Interviewer: The target is a response regulator from an Acidimicrobiia bacterium, possibly just one domain of it. The binder is a 91-residue minibinder.

Target: MARLLVCEDSPVIQKLIDMCLQPMGIEIEFHADGAEGLQSALANPPDAMVLDIGLPSMNGWEVLTELRKQPQTKSVPVMVLTAHGRHMVARQADAHEADAALSKPFNPTEFRMAVTRLIEKQAA

Starting binder: SPYSLDFYFDEKEKIALVEVEDKKEEKKFLVIFWKEDGEVYYNIYEVDQEEGEYGPGDQEIERKGLEKVLKNMGISYDELVEKVKKLLLAD

Here is the predicted structure of the unmutated complex.
């Protein structure tokens, strides 16, 4: 059973994520705080992560940087979420070694396909 | 009632969700509204109940399906959309 860890502080975006992924039968763990999400990932590495870049305390780029430093999480597939345009996010995602990037609000079909590909990348 | 309408609004992110369901006919729609550059945009998605997949996003087809469910609930599609737009545009 796949476990997805999501760092997102907006209850509305969390709800949208739930709606998009409900049929997949995956376990979703939400954290509104990037540092708490990081600690959870380090303690029990998930199969994939979704990181909102715009987190208020520890932003998603900082979380991603720390994940890539640690052996237990450096290979965890990560998708970043941002309000920025897709071309800006793609360049920053490449620089931080993110596996995917989407803008908020996202197309539900596109989001679900992206998460499926993250989980499949872990299994591969 | 076999119908439900759920509304979610994030004033900070300027995003709103409207979820409309007809449980008897097994039809569900999600409308996603957002404000960008002072304008309000939205897309309508029908949820495929069998696998929970959202429709392809043909907005005319999705609108007609949503409008029919709303009409059965006594809700005007145009009035609903305008009310959500006003909320997102309010500062």
């Amino acid at each position: 059973m796949a476990r997805l860890l999501v760092c997102e502080d907006s209850p509305v975006i969390q709800k949208l994520i739930d709606m998009c992924l409900q049929p997949m039968g995956i376990e979703i763990e939400f954290h509104a705080d990037g540092a708490e999400g990081l600690q959870s990932a380090l303690a029990n590495p998930p199969d994939a992560m979704v990181l909102d870049i715009g987190l208020p305390s520890m932003n998603g780029w900082e979380v991603l940087t720390e994940l890539r430093k640690q052996p237990q999480t450096k290979s965890v597939p990560v998708m970043v979420l941002t309000a920025h345009g897709r071309h800006m996010v793609a360049r920053q995602a490449d620089a931080h070694e993110a596996d995917a990037a989407l803008s908020k609000p996202f197309n539900p079909t596109e989001f679900r396909m992206a998460v499926t590909r993250l989980i499949e990348k872990q299994a591969a | 009632s076999p119908y439900s309408l759920d509304f979610y609004f994030d004033e900070k992110e300027k995003i709103a969700l409207v979820e409309v369901e007809d449980k008897k006919e097994e039809k569900k729609f999600l409308v996603i509204f957002w404000k960008e550059d002072g304008e309000v945009y939205y897309n309508i998605y029908e949820v495929d109940q069998e696998e929970g997949e959202y429709g392809p996003g043909d907005q005319e087809i999705e609108r007609k399906g949503l409008e029919k469910v709303l009409k059965n609930m006594g809700i005007s599609y145009d009035e609903l959309v305008e009310k959500v737009k006003k909320l997102l545009l309010a500062d």

Where is the site?

Designer: The binder's strands lie against the target's helix residues V12, L16, M19 and P108 and loop residue P105, with charged D9, K104 and R112 nearby. All structures here are computer models, and effects on binding are predicted from them, not measured.

Interviewer: The starting design is our baseline. Do the binder replacements L17E and Y45F do anything to binding?

Designer: Yes, they are predicted to weaken it greatly. L17, on the second strand, rests against target V12 and L16, and Y45 against target N107 and P108. The variant has no reliable placement. A charge on that greasy patch is a plausible cause, though Y45F could contribute.

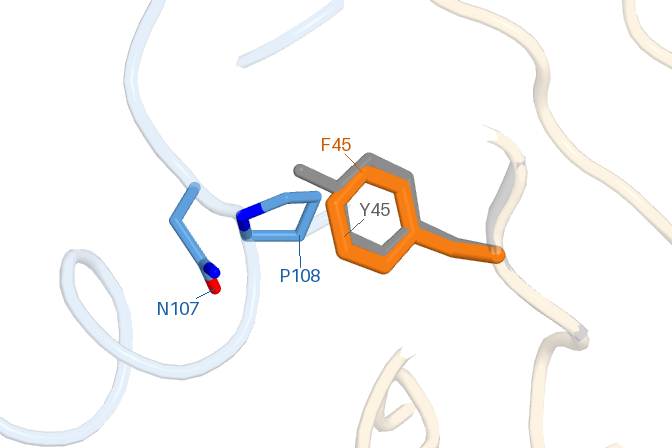
Y45F near target N107 and P108, overlaid on the earlier pose, with the old side chain gray, the new orange and target residues blue. Each close-up shows one of several predicted models, with close polar atoms joined by dashes; the text goes by what most predictions agree on, which may be fewer bonds.

Interviewer: Does Y8L with E51R enhance binding?

Designer: No, predicted binding drops. On the first strand, Y8 spans target V12, K15 and M19, and the shorter leucine misses M19. Loop position 51 also loses a faint contact with target R112, which arginine might repel.

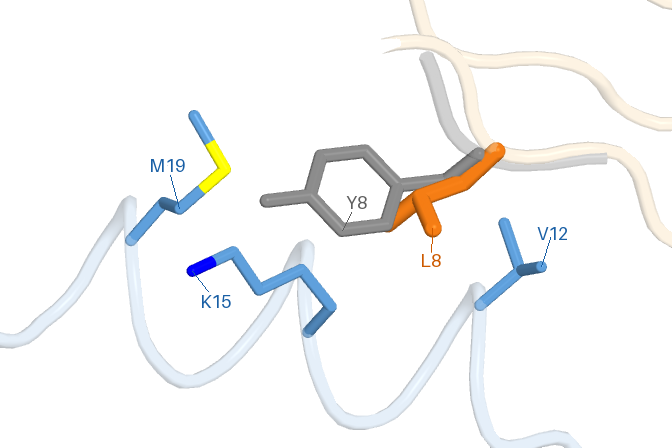
Y8L with target V12, K15 and M19.

Interviewer: How does E53W with Y54V compare with the baseline?

Designer: It outperforms it in predicted affinity and becomes the baseline. Valine gives up Y54's hold on target M19 and P108, but tryptophan covers both, where E53 only grazed target R112. W53 also hydrogen-bonds to M19's backbone, and makes backbone hydrogen bonds with target T109 and R112. The loop's aromatic anchor seems to move over one position.

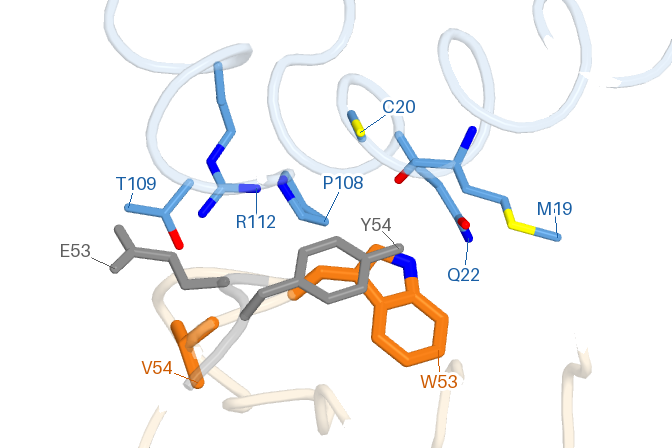
E53W and Y54V with target M19, P108, T109 and R112.

Interviewer: Do Y8H, V54A and P56W do anything to binding?

Designer: Not really, the prediction is neutral, so the baseline stays. Histidine keeps target V12 and K15 but loses M19, position 54 remains marginal, and W56 in the loop settles against target T109. A gain may offset a loss.

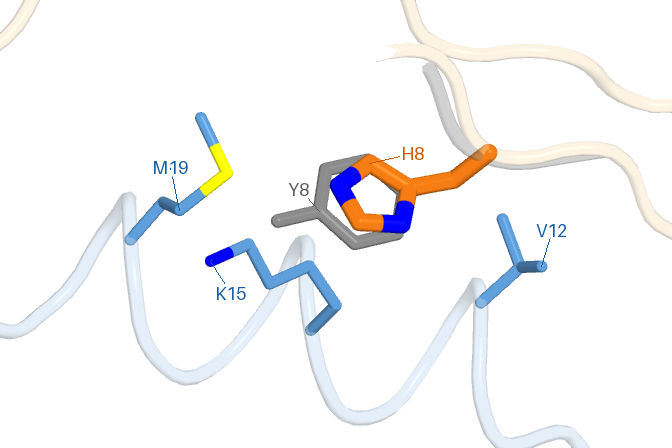
Y8H with target V12, K15 and M19.

Interviewer: Does L17P with E36N enhance binding?

Designer: No, modelled binding falls sharply. Proline still meets target V12 and L16, but lacks a backbone NH and may distort the strand. On the third strand, N36 loses glutamate's contact with target H84, and I32 slips off target P105.

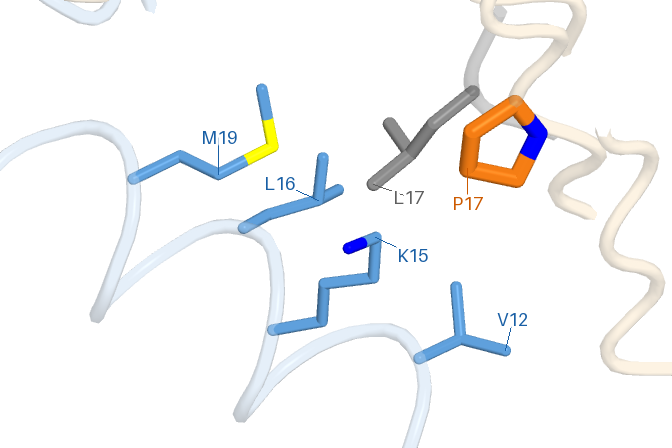
L17P with target V12, K15, L16 and M19.

Interviewer: How do D10G, L30D and E51L compare with the baseline?

Designer: They fall far short in predicted affinity. Glycine removes D10's hydrogen bond to target S10, aspartate hardly reaches the target M19 that L30 lay against, and L51 loses a backbone hydrogen bond to target R112. The binder shifts, pulling L17 off target V12 and L16.

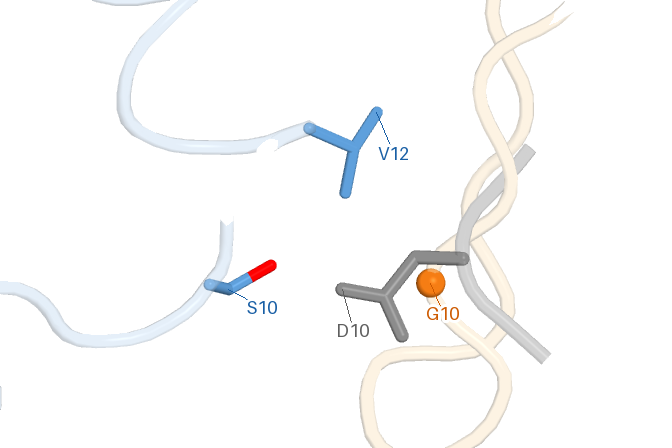
D10G with target S10 and V12.

Interviewer: Do D10Y, L17I and E51Y do anything to binding?

Designer: Yes, they weaken it greatly in the prediction, leaving no trustworthy pose. The replacements disturb positions that hydrogen-bond to target S10 and R112 and cover target V12 and L16. Isoleucine is hydrophobic too, but branches nearer the backbone than leucine. No single cause can be separated.

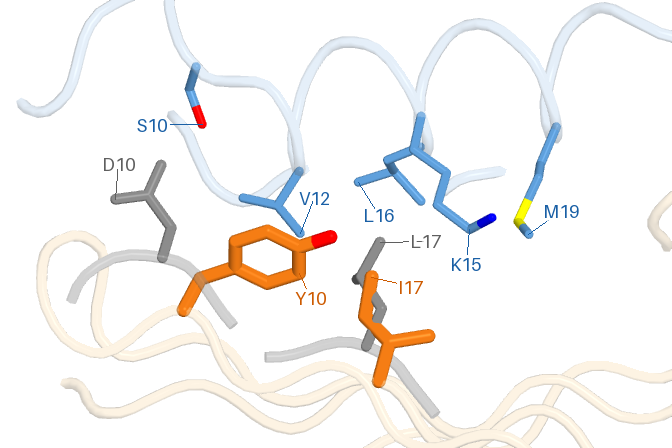
D10Y and L17I with target S10, V12 and L16.

Interviewer: Does I15F with W34F enhance binding?

Designer: No, it is expected to reduce it. Both strand positions keep target P105. F15 trades target K104 for V12, I13 and L16, while binder I32 loses P105. The ring may crowd its neighbours, so touching more residues need not mean fitting better.

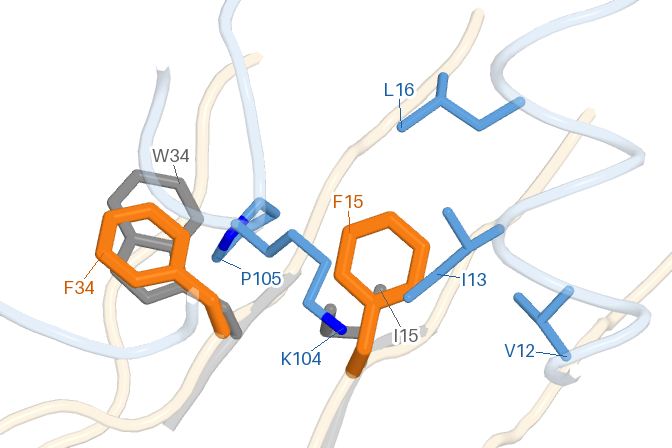
I15F and W34F with target V12, I13, L16, K104 and P105.

Interviewer: How do D10G, L30Y and V54L compare with the baseline?

Designer: Their predicted affinity is far lower. Y30 still meets target M19, and L54 loses only light contacts. But the hydrogen bond from position 10 to target S10 disappears, as do binder E13's salt bridge to target K104 and L17's contact with target V12. D10 may help position this edge.

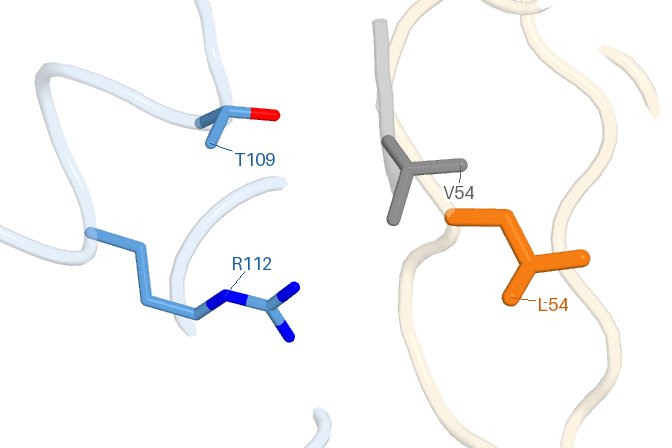
V54L with target T109 and R112.

Interviewer: Do L17Q and I32E do anything to binding?

Designer: Yes, predicted binding is much weaker, with no dependable pose. L17 and I32 both cover target L16, and I32 also reaches target P105 and P108. Polar groups there would probably shed water without finding hydrogen-bond partners.

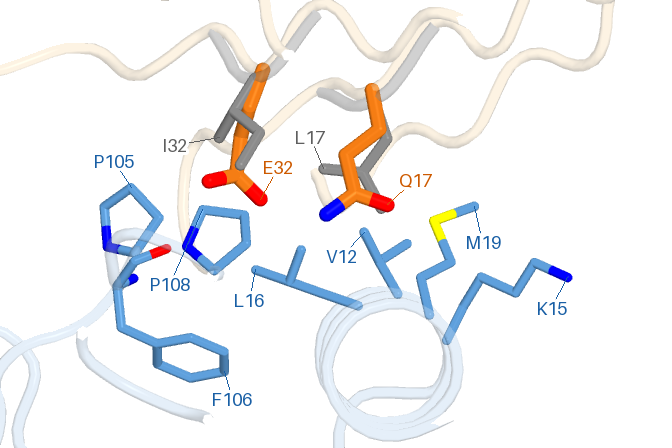
I32E and L17Q overlaid on the earlier pose, with target V12, L16, P105 and P108.

Interviewer: Does L17V with K28S enhance binding?

Designer: No, computed binding declines. Valine loses target L16 and only brushes V12 and M19, while position 28 gives up a faint contact with target Q22. Leucine's reach probably matters as well as its greasiness.

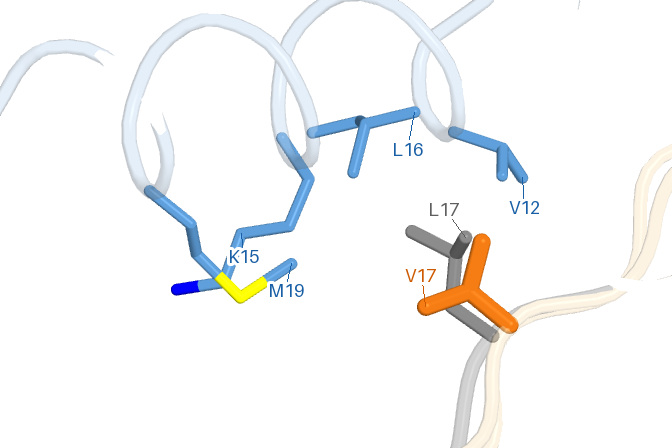
L17V with target V12, K15, L16 and M19.

Interviewer: How does Y8V with W34Y compare with the baseline?

Designer: It falls short in predicted affinity. Y34 retains target P105, but V8 keeps only target V12, losing K15 and M19. Valine seems too short to lie along that helix.

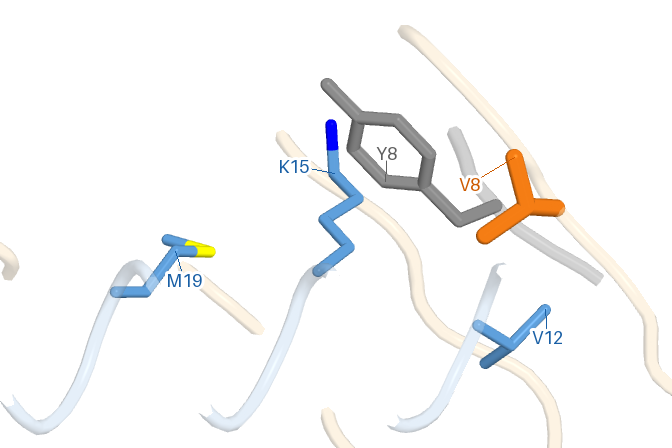
Y8V with target V12, K15 and M19.

Interviewer: Do W53A, V54Y and E62Y do anything to binding?

Designer: Yes, they are predicted to strengthen it, giving a new baseline. The restored Y54 takes over target P108 and the backbone hydrogen bonds to T109 and R112. A53 leaves target M19 and tucks against P23 and R112, while binder L17 picks up M19. Helix position 62 makes no lasting target contact before or after, so contacts cannot explain any part it plays.

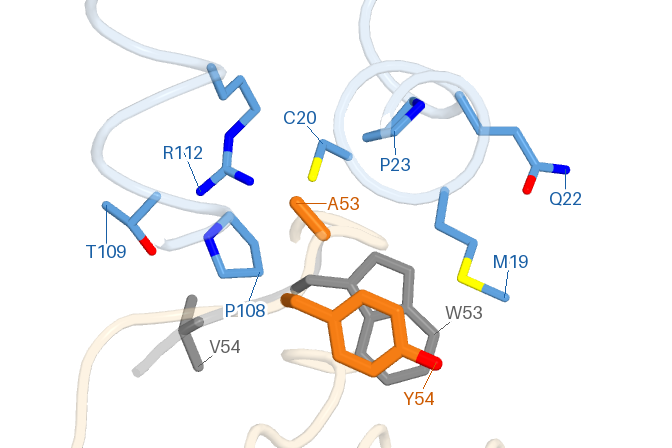
W53A and V54Y with target M19, P23, P108, T109 and R112.

Interviewer: Do Y8D, D10N and E36H enhance binding?

Designer: No, predicted binding is greatly reduced. D8 gains a salt bridge to target K15 but loses M19, N10 preserves aspartate's contacts, and H36 loses the hydrogen bond to target H84. The new charge pairing apparently cannot cover the losses.

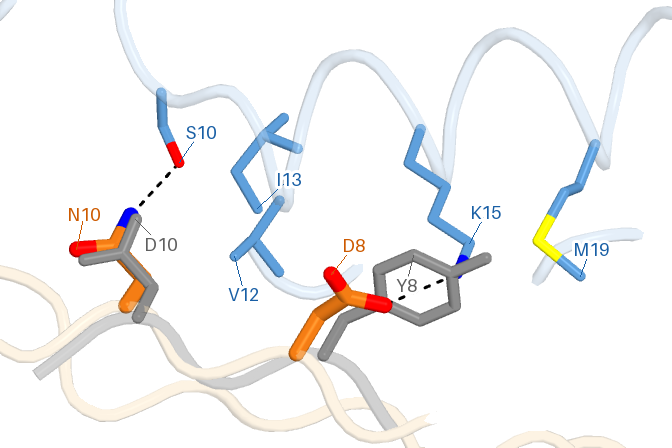
Y8D and D10N with target S10, V12, K15 and M19.

Interviewer: How do Y8L, G52S and Y54L compare with the baseline?

Designer: They fall well below it in modelled affinity. L8 again misses target M19, and S52 loses a slight touch on target P23. L54 gives up target P108 and the backbone bonds to T109 and R112. This time the loop has no tryptophan to compensate, which probably matters.

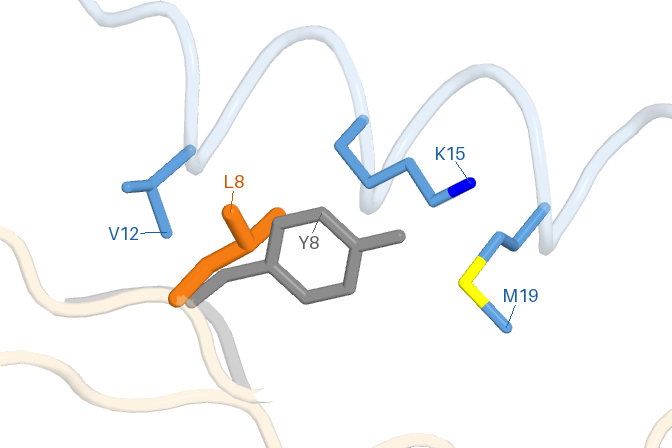
Y8L with target V12, K15 and M19.

Interviewer: Do E13H, N43A and G52K do anything to binding?

Designer: Yes, they are expected to weaken it greatly. Loop residue E13 pairs with target K104, despite sitting near the target's acidic E8 and D52. Histidine hydrogen-bonds to target D9 instead, and binder Y8 loses target V12 and M19. Neither A43 nor K52 holds the target. The salt bridge may be worth the nearby repulsion.

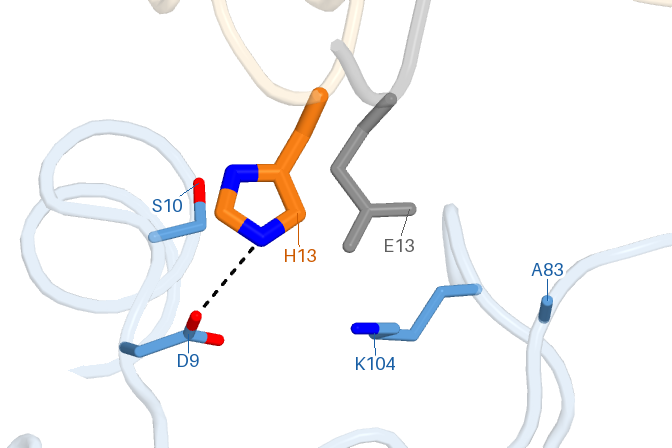
E13H with target D9, S10, A83 and K104.

Interviewer: Do Y8F, E13P and E51N enhance binding?

Designer: No, predicted binding is far weaker, and the binder sits differently. F8 moves from target V12, K15 and M19 to N107, P13 leaves target K104 for P23, and N51 drifts toward target A83. These contacts reflect the new pose and say little about each replacement.

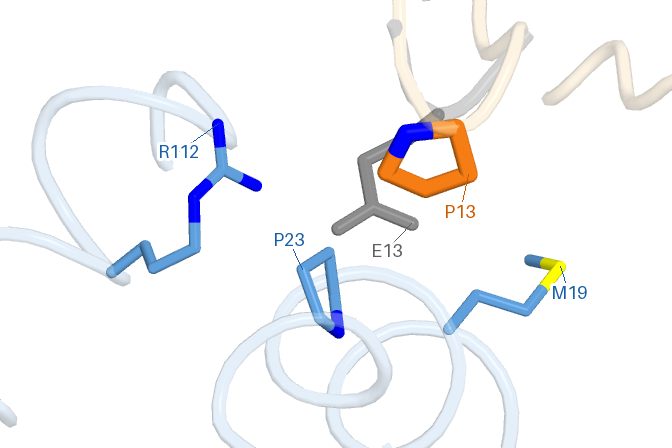
E13P with target M19, P23 and R112, the old binder overlaid on the new pose.

Interviewer: How does F9V with D10R compare with the baseline?

Designer: It trails in predicted affinity. Binder position 9 only skims target V12 either way. Arginine loses D10's hydrogen bond to target S10, and binder Y8 comes off V12. A short side chain probably fits here better.

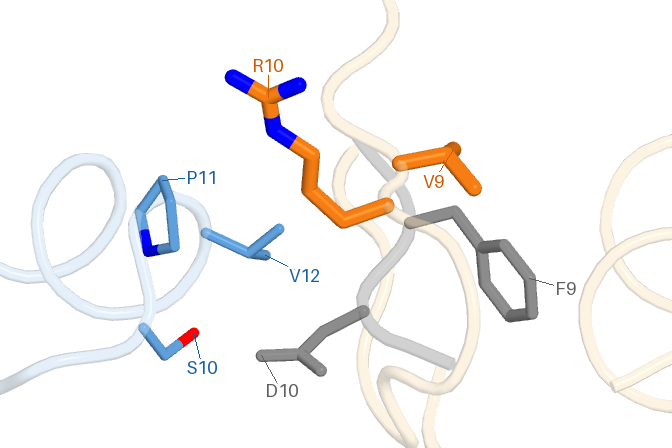
D10R and F9V with target S10, P11 and V12.

Interviewer: Which design is best overall?

Designer: The baseline from the W53A, V54Y and E62Y round. Its predicted binding is far better than the start's, with a confidently modelled interface, yet its only net replacements are E53A and E62Y.

Final binder: SPYSLDFYFDEKEKIALVEVEDKKEEKKFLVIFWKEDGEVYYNIYEVDQEEGAYGPGDQEIYRKGLEKVLKNMGISYDELVEKVKKLLLAD

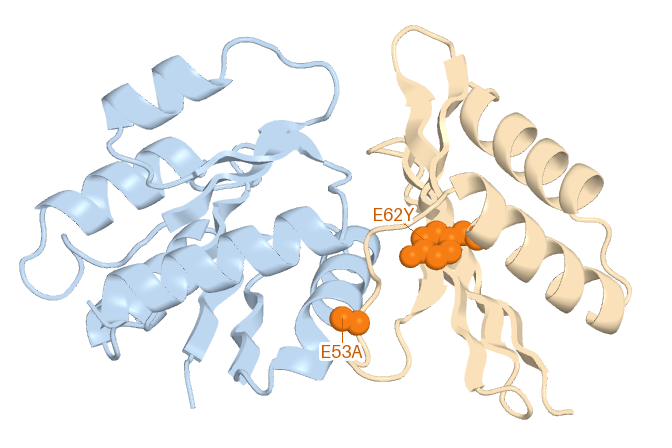
The final complex, target pale blue and binder pale orange, with side chains that differ from the start as orange spheres.

Interviewer: What does this target want from a binder?

Designer: The predictions favor a hydrophobic centre: binder L17, L30 and I32 over target V12, L16, M19 and P108, with I15 and W34 at target P105. Every variant replacing L17 fares worse, even with another nonpolar residue. Position 8 seems to suit a ring, tyrosine or perhaps histidine, along target V12 and K15.

They also favor an aromatic residue at binder 53 or 54 against target P108, with backbone hydrogen bonds to T109 and R112, best as Y54 beside a small A53. At the rim, they favor keeping binder D10 for target S10, E13 for target K104 and E36 for target H84.

Because replacements come in groups, these individual roles are inferences. They suggest avoiding charges or proline in the centre, shorter side chains at 17, and a loop without its aromatic anchor.